# A helical minibinder against a DUF2288 domain-containing protein

The starting design is an 85-residue helical binder that lays its first helix across the target, a DUF2288 domain-containing protein.

Target: MSSPQSPEEIKAKLNLETSRIHWHELQTYYARGQVVRVAPELDLLNVAAQLAADNKAQFEHWMSGGQVGEVAPDLARAWYDRNAELWAVVIAPWVLVQDRSGERLH

Starting design: PSDEELVEEVEELIDELELAYLTKKLRARRAGGNEEGRKEAREEFEKKKRELVPKILYAIRRIKDPEIREAVLSYVESVLERFEQ

Backbone model:
């Protein structure tokens, strides 16, 4: 069991593990219920870091506001039809995805 | 442990390995043309395989029902083969 990393170290690691990926590549994870949608107004890396830190209160807040949650069937179908390109990062057992079509991460 | 518990253990380990493979893919894409970054992504995944594959095979070995054991082994082999492509 390793020592806890600093918040900066966690976000730096996650930044290197975050990239674009197409929805067709994520179908098995979606079928298993592992995909978590992150609203475009949230900072994906911050959400991922809070999940990695097991911040249940923060996650419950985002879920109640509809900013984080499952990918609804209608949205999944829309993403499938255009093979949406999404930002993604893995926080096991979850795959966090964010649709920011028209924007780019720096 | 029962055969059911062993199958569940294999499934959990395979899920962990598949997520590690997805992380490798994302990390490699983030690195782009940076060969050192791509090498690091590959090395980290290989390290994860060395940790998890023996645990998977040991769980399979302990499954008593030979039909279940062979089905689970076949499934695991197909997953591992996908990582080689």
């Amino acid at each position: 069991m390793s020592s806890p990393q600093s918040p900066e170290e966690i976000k730096a690691k996650l930044n290197l593990e975050t990239s674009r990926i197409h929805w067709h590549e994520l179908q098995t994870y979606y079928a298993r219920g592992q995909v978590v949608r992150v609203a475009p107004e949230l900072d994906l890396l911050n959400v991922a870091a809070q999940l990695a830190a097991d911040n249940k209160a923060q996650f419950e807040h985002w879920m109640s506001g509809g900013q984080v949650g499952e990918v609804a069937p209608d949205l999944a179908r829309a993403w499938y039809d255009r093979n949406a390109e999404l930002w993604a990062v893995v926080i096991a057992p979850w795959v966090l995805v964010q649709d920011r079509s028209g924007e780019r991460l720096h | 442990p029962s055969d059911e518990e062993l199958v569940e253990e294999v499934e959990e380990l395979i899920d962990e390995l598949e997520l590690a493979y997805l992380t490798k893919k994302l990390r490699a894409r983030r690195a782009g043309g940076n060969e050192e970054g791509r090498k690091e992504a590959r090395e980290e995944f290989e390290k994860k395989k060395r940790e998890l594959v023996p645990k998977i095979l040991y769980a399979i070995r302990r499954i008593k029902d030979p039909e279940i054991r062979e089905a689970v082994l076949s499934y695991v082999e197909s997953v591992l083969e996908r990582f080689e492509q």

Binder L19, L22 and L26 form a nonpolar stripe over the target's Y29, I21 and the stretch from A88 to V95. Alongside it, binder E18 pairs with target R32, and K25 and R29 with target E25. Farther along, T23 and R27 rest on target E17, while R30 reaches target N15 and L16.

All structures and binding effects here are computed estimates that only experiments could confirm. Changes are always in the binder, and each mutant is compared with the parent sequence, the best design up to that point.

## The central stripe and its flanks

L26R+R29G ranks far worse, with no reliable pose. In the parent sequence, binder L26 nestles against target S19, I21 and A88, and R29 pairs with target E25. Putting a charge in a largely nonpolar site and deleting a salt bridge could each be costly, and glycine may also loosen the helix.

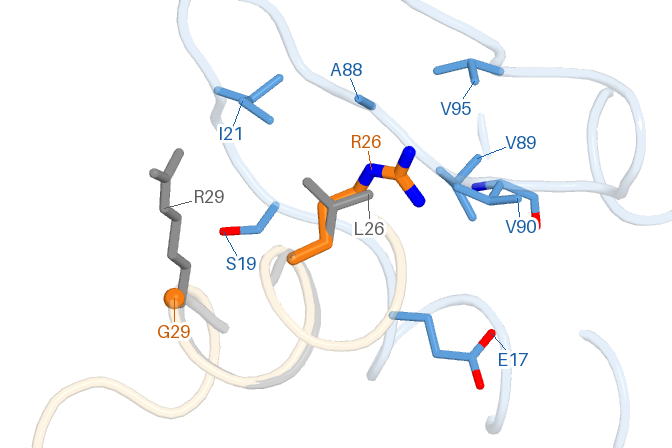
L26R+R29G overlaid on the parent pose near target S19, I21 and A88, with old side chains gray, new ones orange and target residues blue. Here and below, any dashes link polar atoms that lie close in one sampled model; a bond that most other predictions lack is treated as absent in the text.

For L22I+R29S, predicted binding is much weaker. Isoleucine keeps target Y29 and V90 and picks up I21, but loses target L26 and V95, suggesting that its branching fits less well. Serine trades the salt bridge to target E25 for a hydrogen bond to S19.

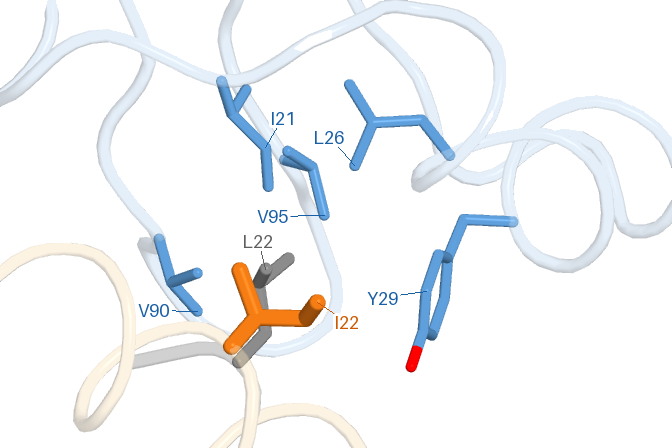
L22I beside target I21, L26, Y29, V90 and V95.

E18L+R30K is predicted to be beneficial and becomes the parent sequence. Binder L18 gives up the salt bridge to target R32, but keeps the backbone hydrogen bond to Y29 and now packs against that residue. K30 stays on target L16 and hydrogen-bonds to the T18 backbone in place of N15. On the binder's third helix, Y75 and R82 gain hydrogen bonds to target R32 and T28. Extra nonpolar packing may help, though neither change is tested alone.

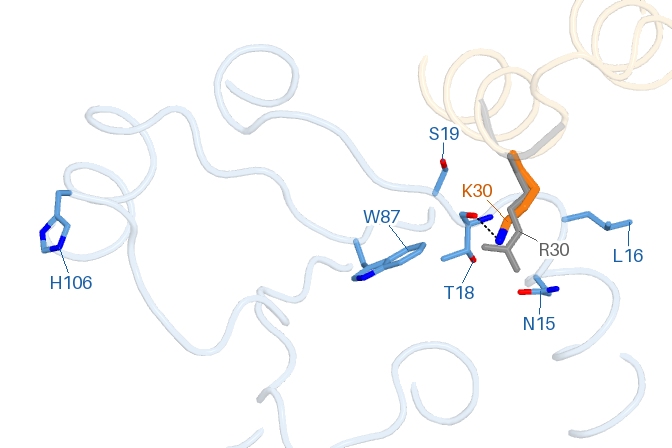
R30K near target N15, L16, T18 and S19.

The predicted effect of E16Y+E36G is negative. Binder E16 has no persistent contact, and tyrosine only grazes target A92. Position 36, in the second helix, makes no lasting contact either way. The contacts do not explain the loss, though glycine might destabilize that helix.

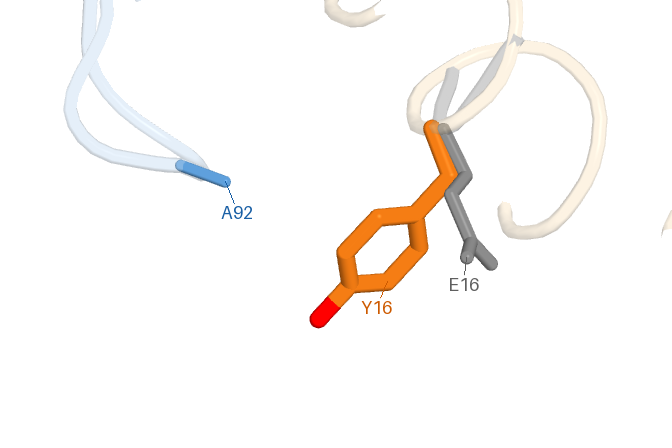
E16Y next to target A92.

L22M+R29K ranks worse. Methionine retains most of leucine's partners and adds target I21 but, like isoleucine, misses V95. Lysine preserves the salt bridge to target E25 and packing on I21, yet lacks the hydrogen bond that the parent's R29 now makes to the target R20 backbone. Even conservative changes seem to miss details of the fit, and new contacts between binder K30 and target N15 do not compensate.

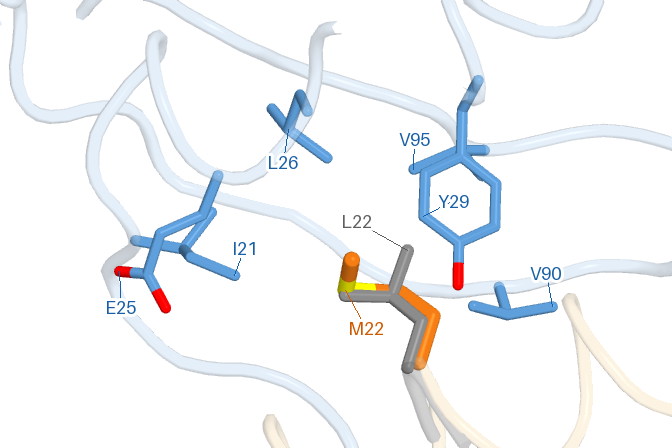
L22M among target I21, L26, Y29, V90 and V95.

L26Y+R29H is predicted to be strongly deleterious, and no placement is dependable. Tyrosine may be too large for leucine's site among target S19, I21, A88 and V89. Histidine, shorter than arginine and mostly neutral, is an unlikely substitute at target E25.

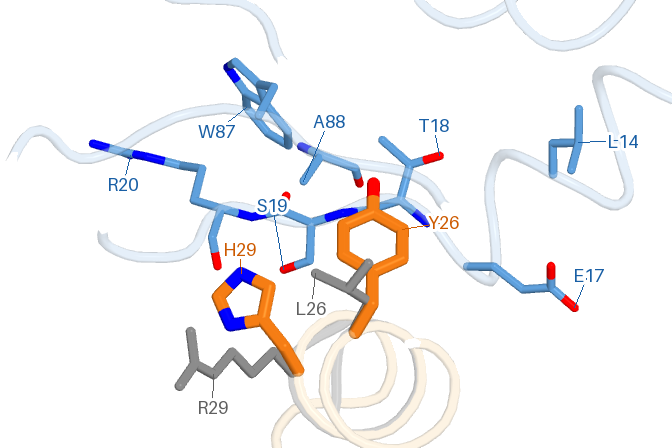
L26Y+R29H overlaid on the parent pose near target S19, R20 and A88.

## Contacts along the first helix

Predicted binding falls sharply with D15E+L26A, leaving the pose uncertain. Binder D15 hydrogen-bonds to target Q34, a geometry that the longer glutamate may disturb. Alanine would leave much of the site at position 26 empty. With arginine, tyrosine and alanine all appearing in poor mutants, leucine looks well matched here, although each came with a second change.

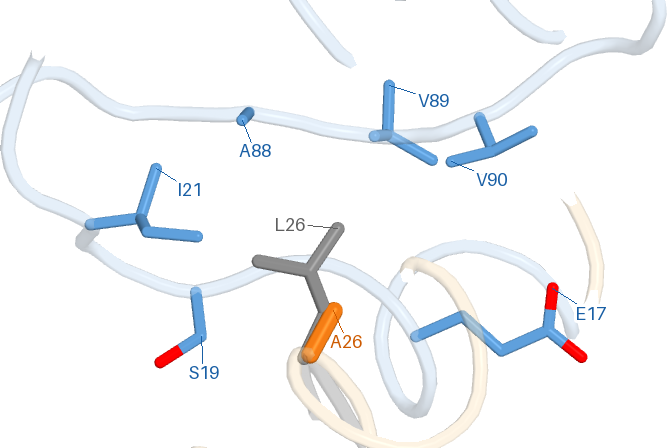
L26A overlaid on the parent pose near target S19, I21, A88 and V89.

E11V+R27N ranks much worse and cannot be placed with confidence. Binder E11 only brushes target R32, while R27 lies against target E17. Both changes remove a charge complementary to its neighbor and introduce a residue less suited to helices, which may matter more than these modest contacts suggest.

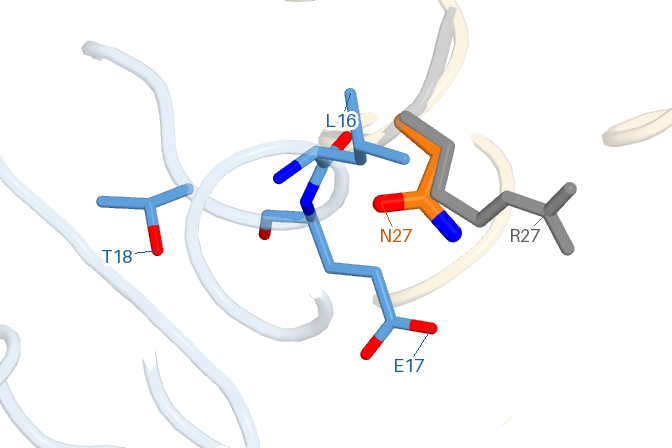
R27N overlaid on the parent pose near target L16, E17 and T18.

With D15W+K25W, the predicted effect is strongly negative, again without a convincing pose. Binder D15 bonds to target Q34, and K25 pairs with target E25. Bulky tryptophans probably crowd these polar sites, and neither supplies a charge.

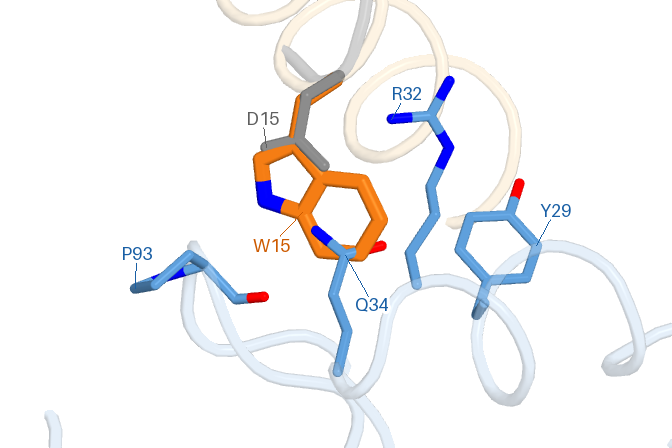
D15W overlaid on the parent pose near target Y29, R32, Q34 and P93.

L19A+K48R ranks better and is carried forward. Alanine lets go of target Y29 and V90 but stays against A92 and P93. Position 48, in the second helix, has no steady contact before or after. Meanwhile binder E11 gains a salt bridge and a backbone hydrogen bond with target R32, and I14 packs against that arginine. A smaller residue at 19 may let this end of the helix settle closer, although K48R could contribute indirectly.

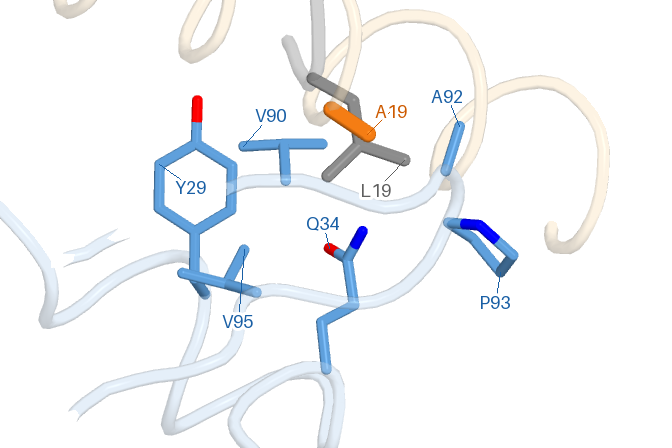
L19A near target Y29, V90, A92 and P93.

## The two ends of the interface

D15L+E16R gives much weaker predicted binding. In the new parent sequence, binder D15 forms a salt bridge with target R32. Leucine packs on R32 and keeps the backbone hydrogen bond to Q34, but cannot pair charges. Binder R16 replaces glutamate's packing on target A92 with a hydrogen bond to its backbone and packing on P93. Binder E11 loses its backbone hydrogen bond to target R32 and I14 loses its packing there, so this whole cluster appears to loosen.

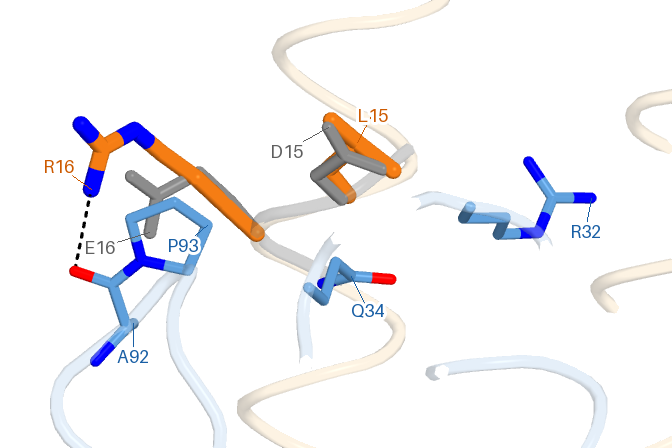
D15L+E16R beside target R32, Q34, A92 and P93.

A19P+R29W is predicted to be highly deleterious, with no well-defined pose. Proline, replacing the alanine against target A92 and P93, probably distorts the binding helix. Tryptophan cannot reproduce the combined hold of binder R29 on target E25 and the R20 backbone.

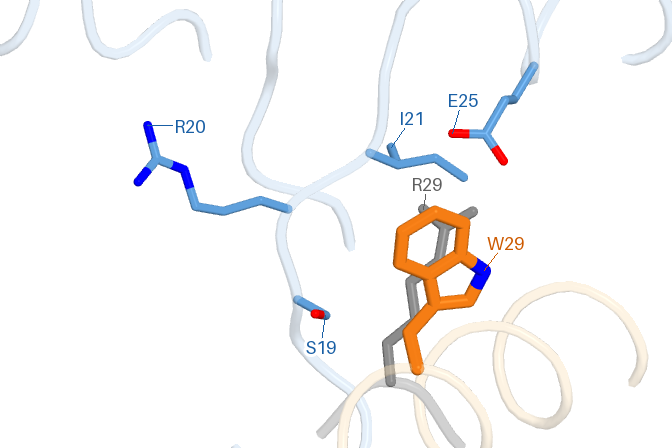
R29W overlaid on the parent pose near target S19, R20, I21 and E25.

D15T+R29Y also ranks far worse, and its placement is unresolved. The changes remove the charges that pair with target R32 and E25, respectively, plausibly weakening both sites at once.

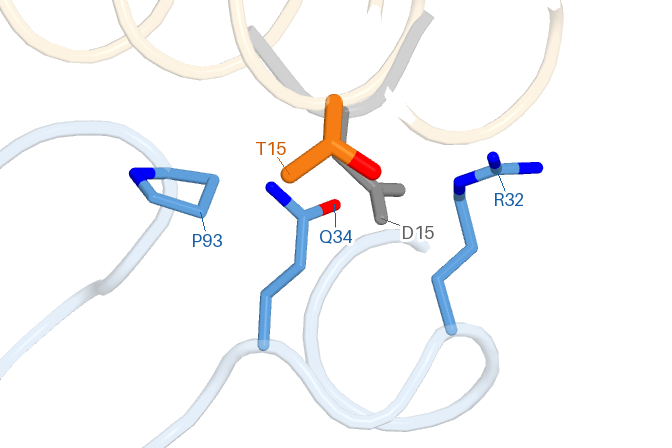
D15T overlaid on the parent pose near target R32, Q34 and P93.

The predicted effect of R27V+K30Q is markedly negative. Valine still touches target E17, but without a complementary charge, and binder T23 loses its contact there. Glutamine keeps target L16 while giving up lysine's packing on N15 and its hydrogen bonds to the N15 and T18 backbone. A long, positive side chain seems better suited to these backbone carbonyls.

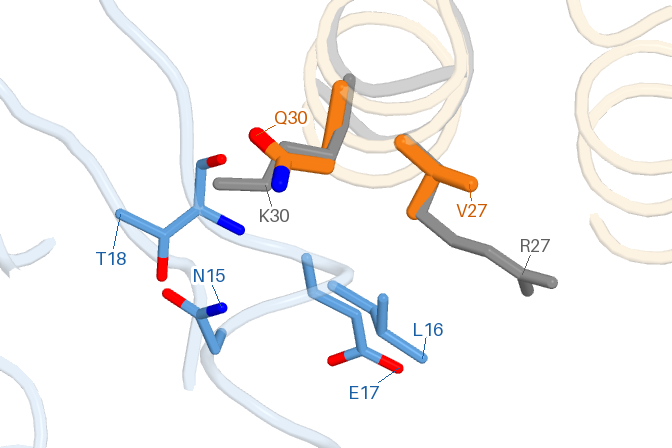
R27V+K30Q beside target N15, L16, E17 and T18.

E16Y+K39R is predicted to be beneficial and becomes the parent sequence. Where glutamate touches only target A92, tyrosine also covers P93, a good partner for an aromatic ring. Position 39, in the second helix, has no persistent contact with either side chain. Since E16Y ranked worse alongside E36G, the difference may lie in the accompanying change or in the L19A background, and tyrosine alone cannot be credited.

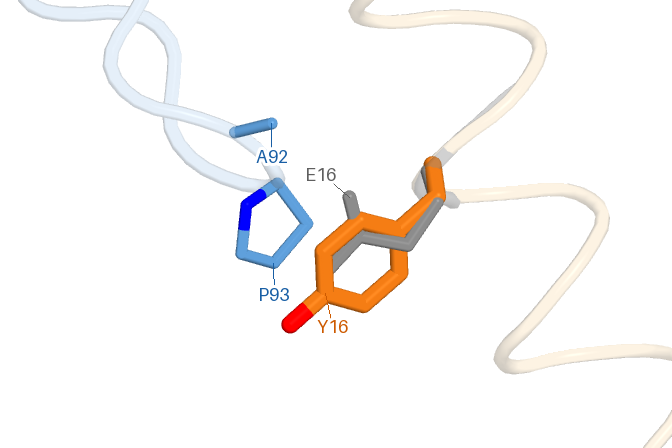
E16Y against target A92 and P93.

L26R+R82A ranks far worse, with no trustworthy pose. Binder R82 only skims target T28, so the likelier cause is again arginine in leucine's site by target I21, A88 and V89. This time binder R29 is intact, which strengthens that inference.

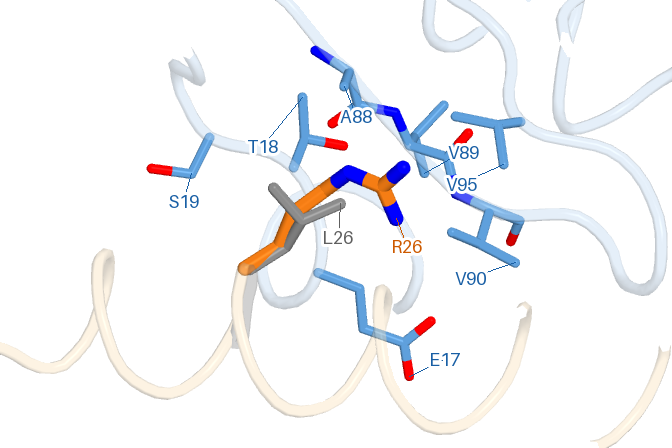
L26R overlaid on the parent pose near target S19, A88, V89 and V90.

For D15Q+L18E, predicted binding is much weaker. Glutamine keeps its contacts with target Q34 but exchanges the salt bridge to R32 for a hydrogen bond to that residue's backbone. Binder E18 retains leucine's contacts with target Y29 and R32 and adds a salt bridge to R32. Yet binder E11's backbone hydrogen bond and I14's packing there disappear, as they did with D15L+E16R. Where the acid sits seems to matter more than simply having one nearby.

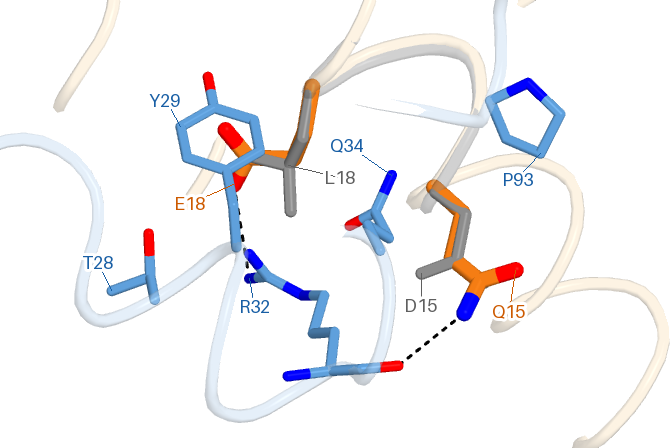
D15Q+L18E beside target Y29, R32 and Q34.

## What the target wants from a binder

The best design carries E16Y+E18L+L19A+R30K+K39R+K48R. It ranks far better than the start, and its modelled interface is confident.

Final design: PSDEELVEEVEELIDYLLAAYLTKKLRARKAGGNEEGRREAREEFEKRKRELVPKILYAIRRIKDPEIREAVLSYVESVLERFEQ

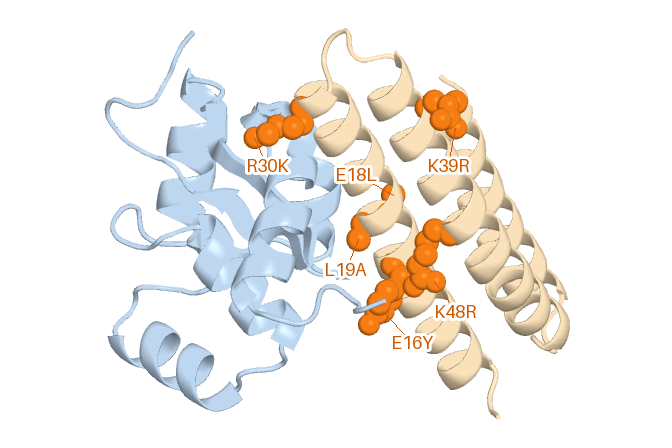
The final complex, with the target pale blue, the binder pale orange and side chains that differ from the start as orange spheres.

Because changes came in pairs, preferences at single positions remain inferences. The predictions favor a helix with a closely fitted nonpolar center: binder L22 on target L26, Y29, V90 and V95, binder L26 by target I21, A88 and V89, and binder L18 on target Y29. Against target A92 and P93, they favor a small alanine at 19 and, in that setting, tyrosine at 16.

Around this center, they favor complementary charges. Binder E11 and D15 pair with target R32, supported by I14 and Y75. Binder K25 and R29 meet target E25, with R29 also reaching the R20 backbone. Binder R27 lies on target E17, and K30 bonds to the target backbone at N15 and T18.

The predictions argue against resizing or charging the leucines at binder positions 22 and 26, replacing D15 or R29 even conservatively, removing the positive charges at 25, 27 and 30, and putting proline or glycine into the helices.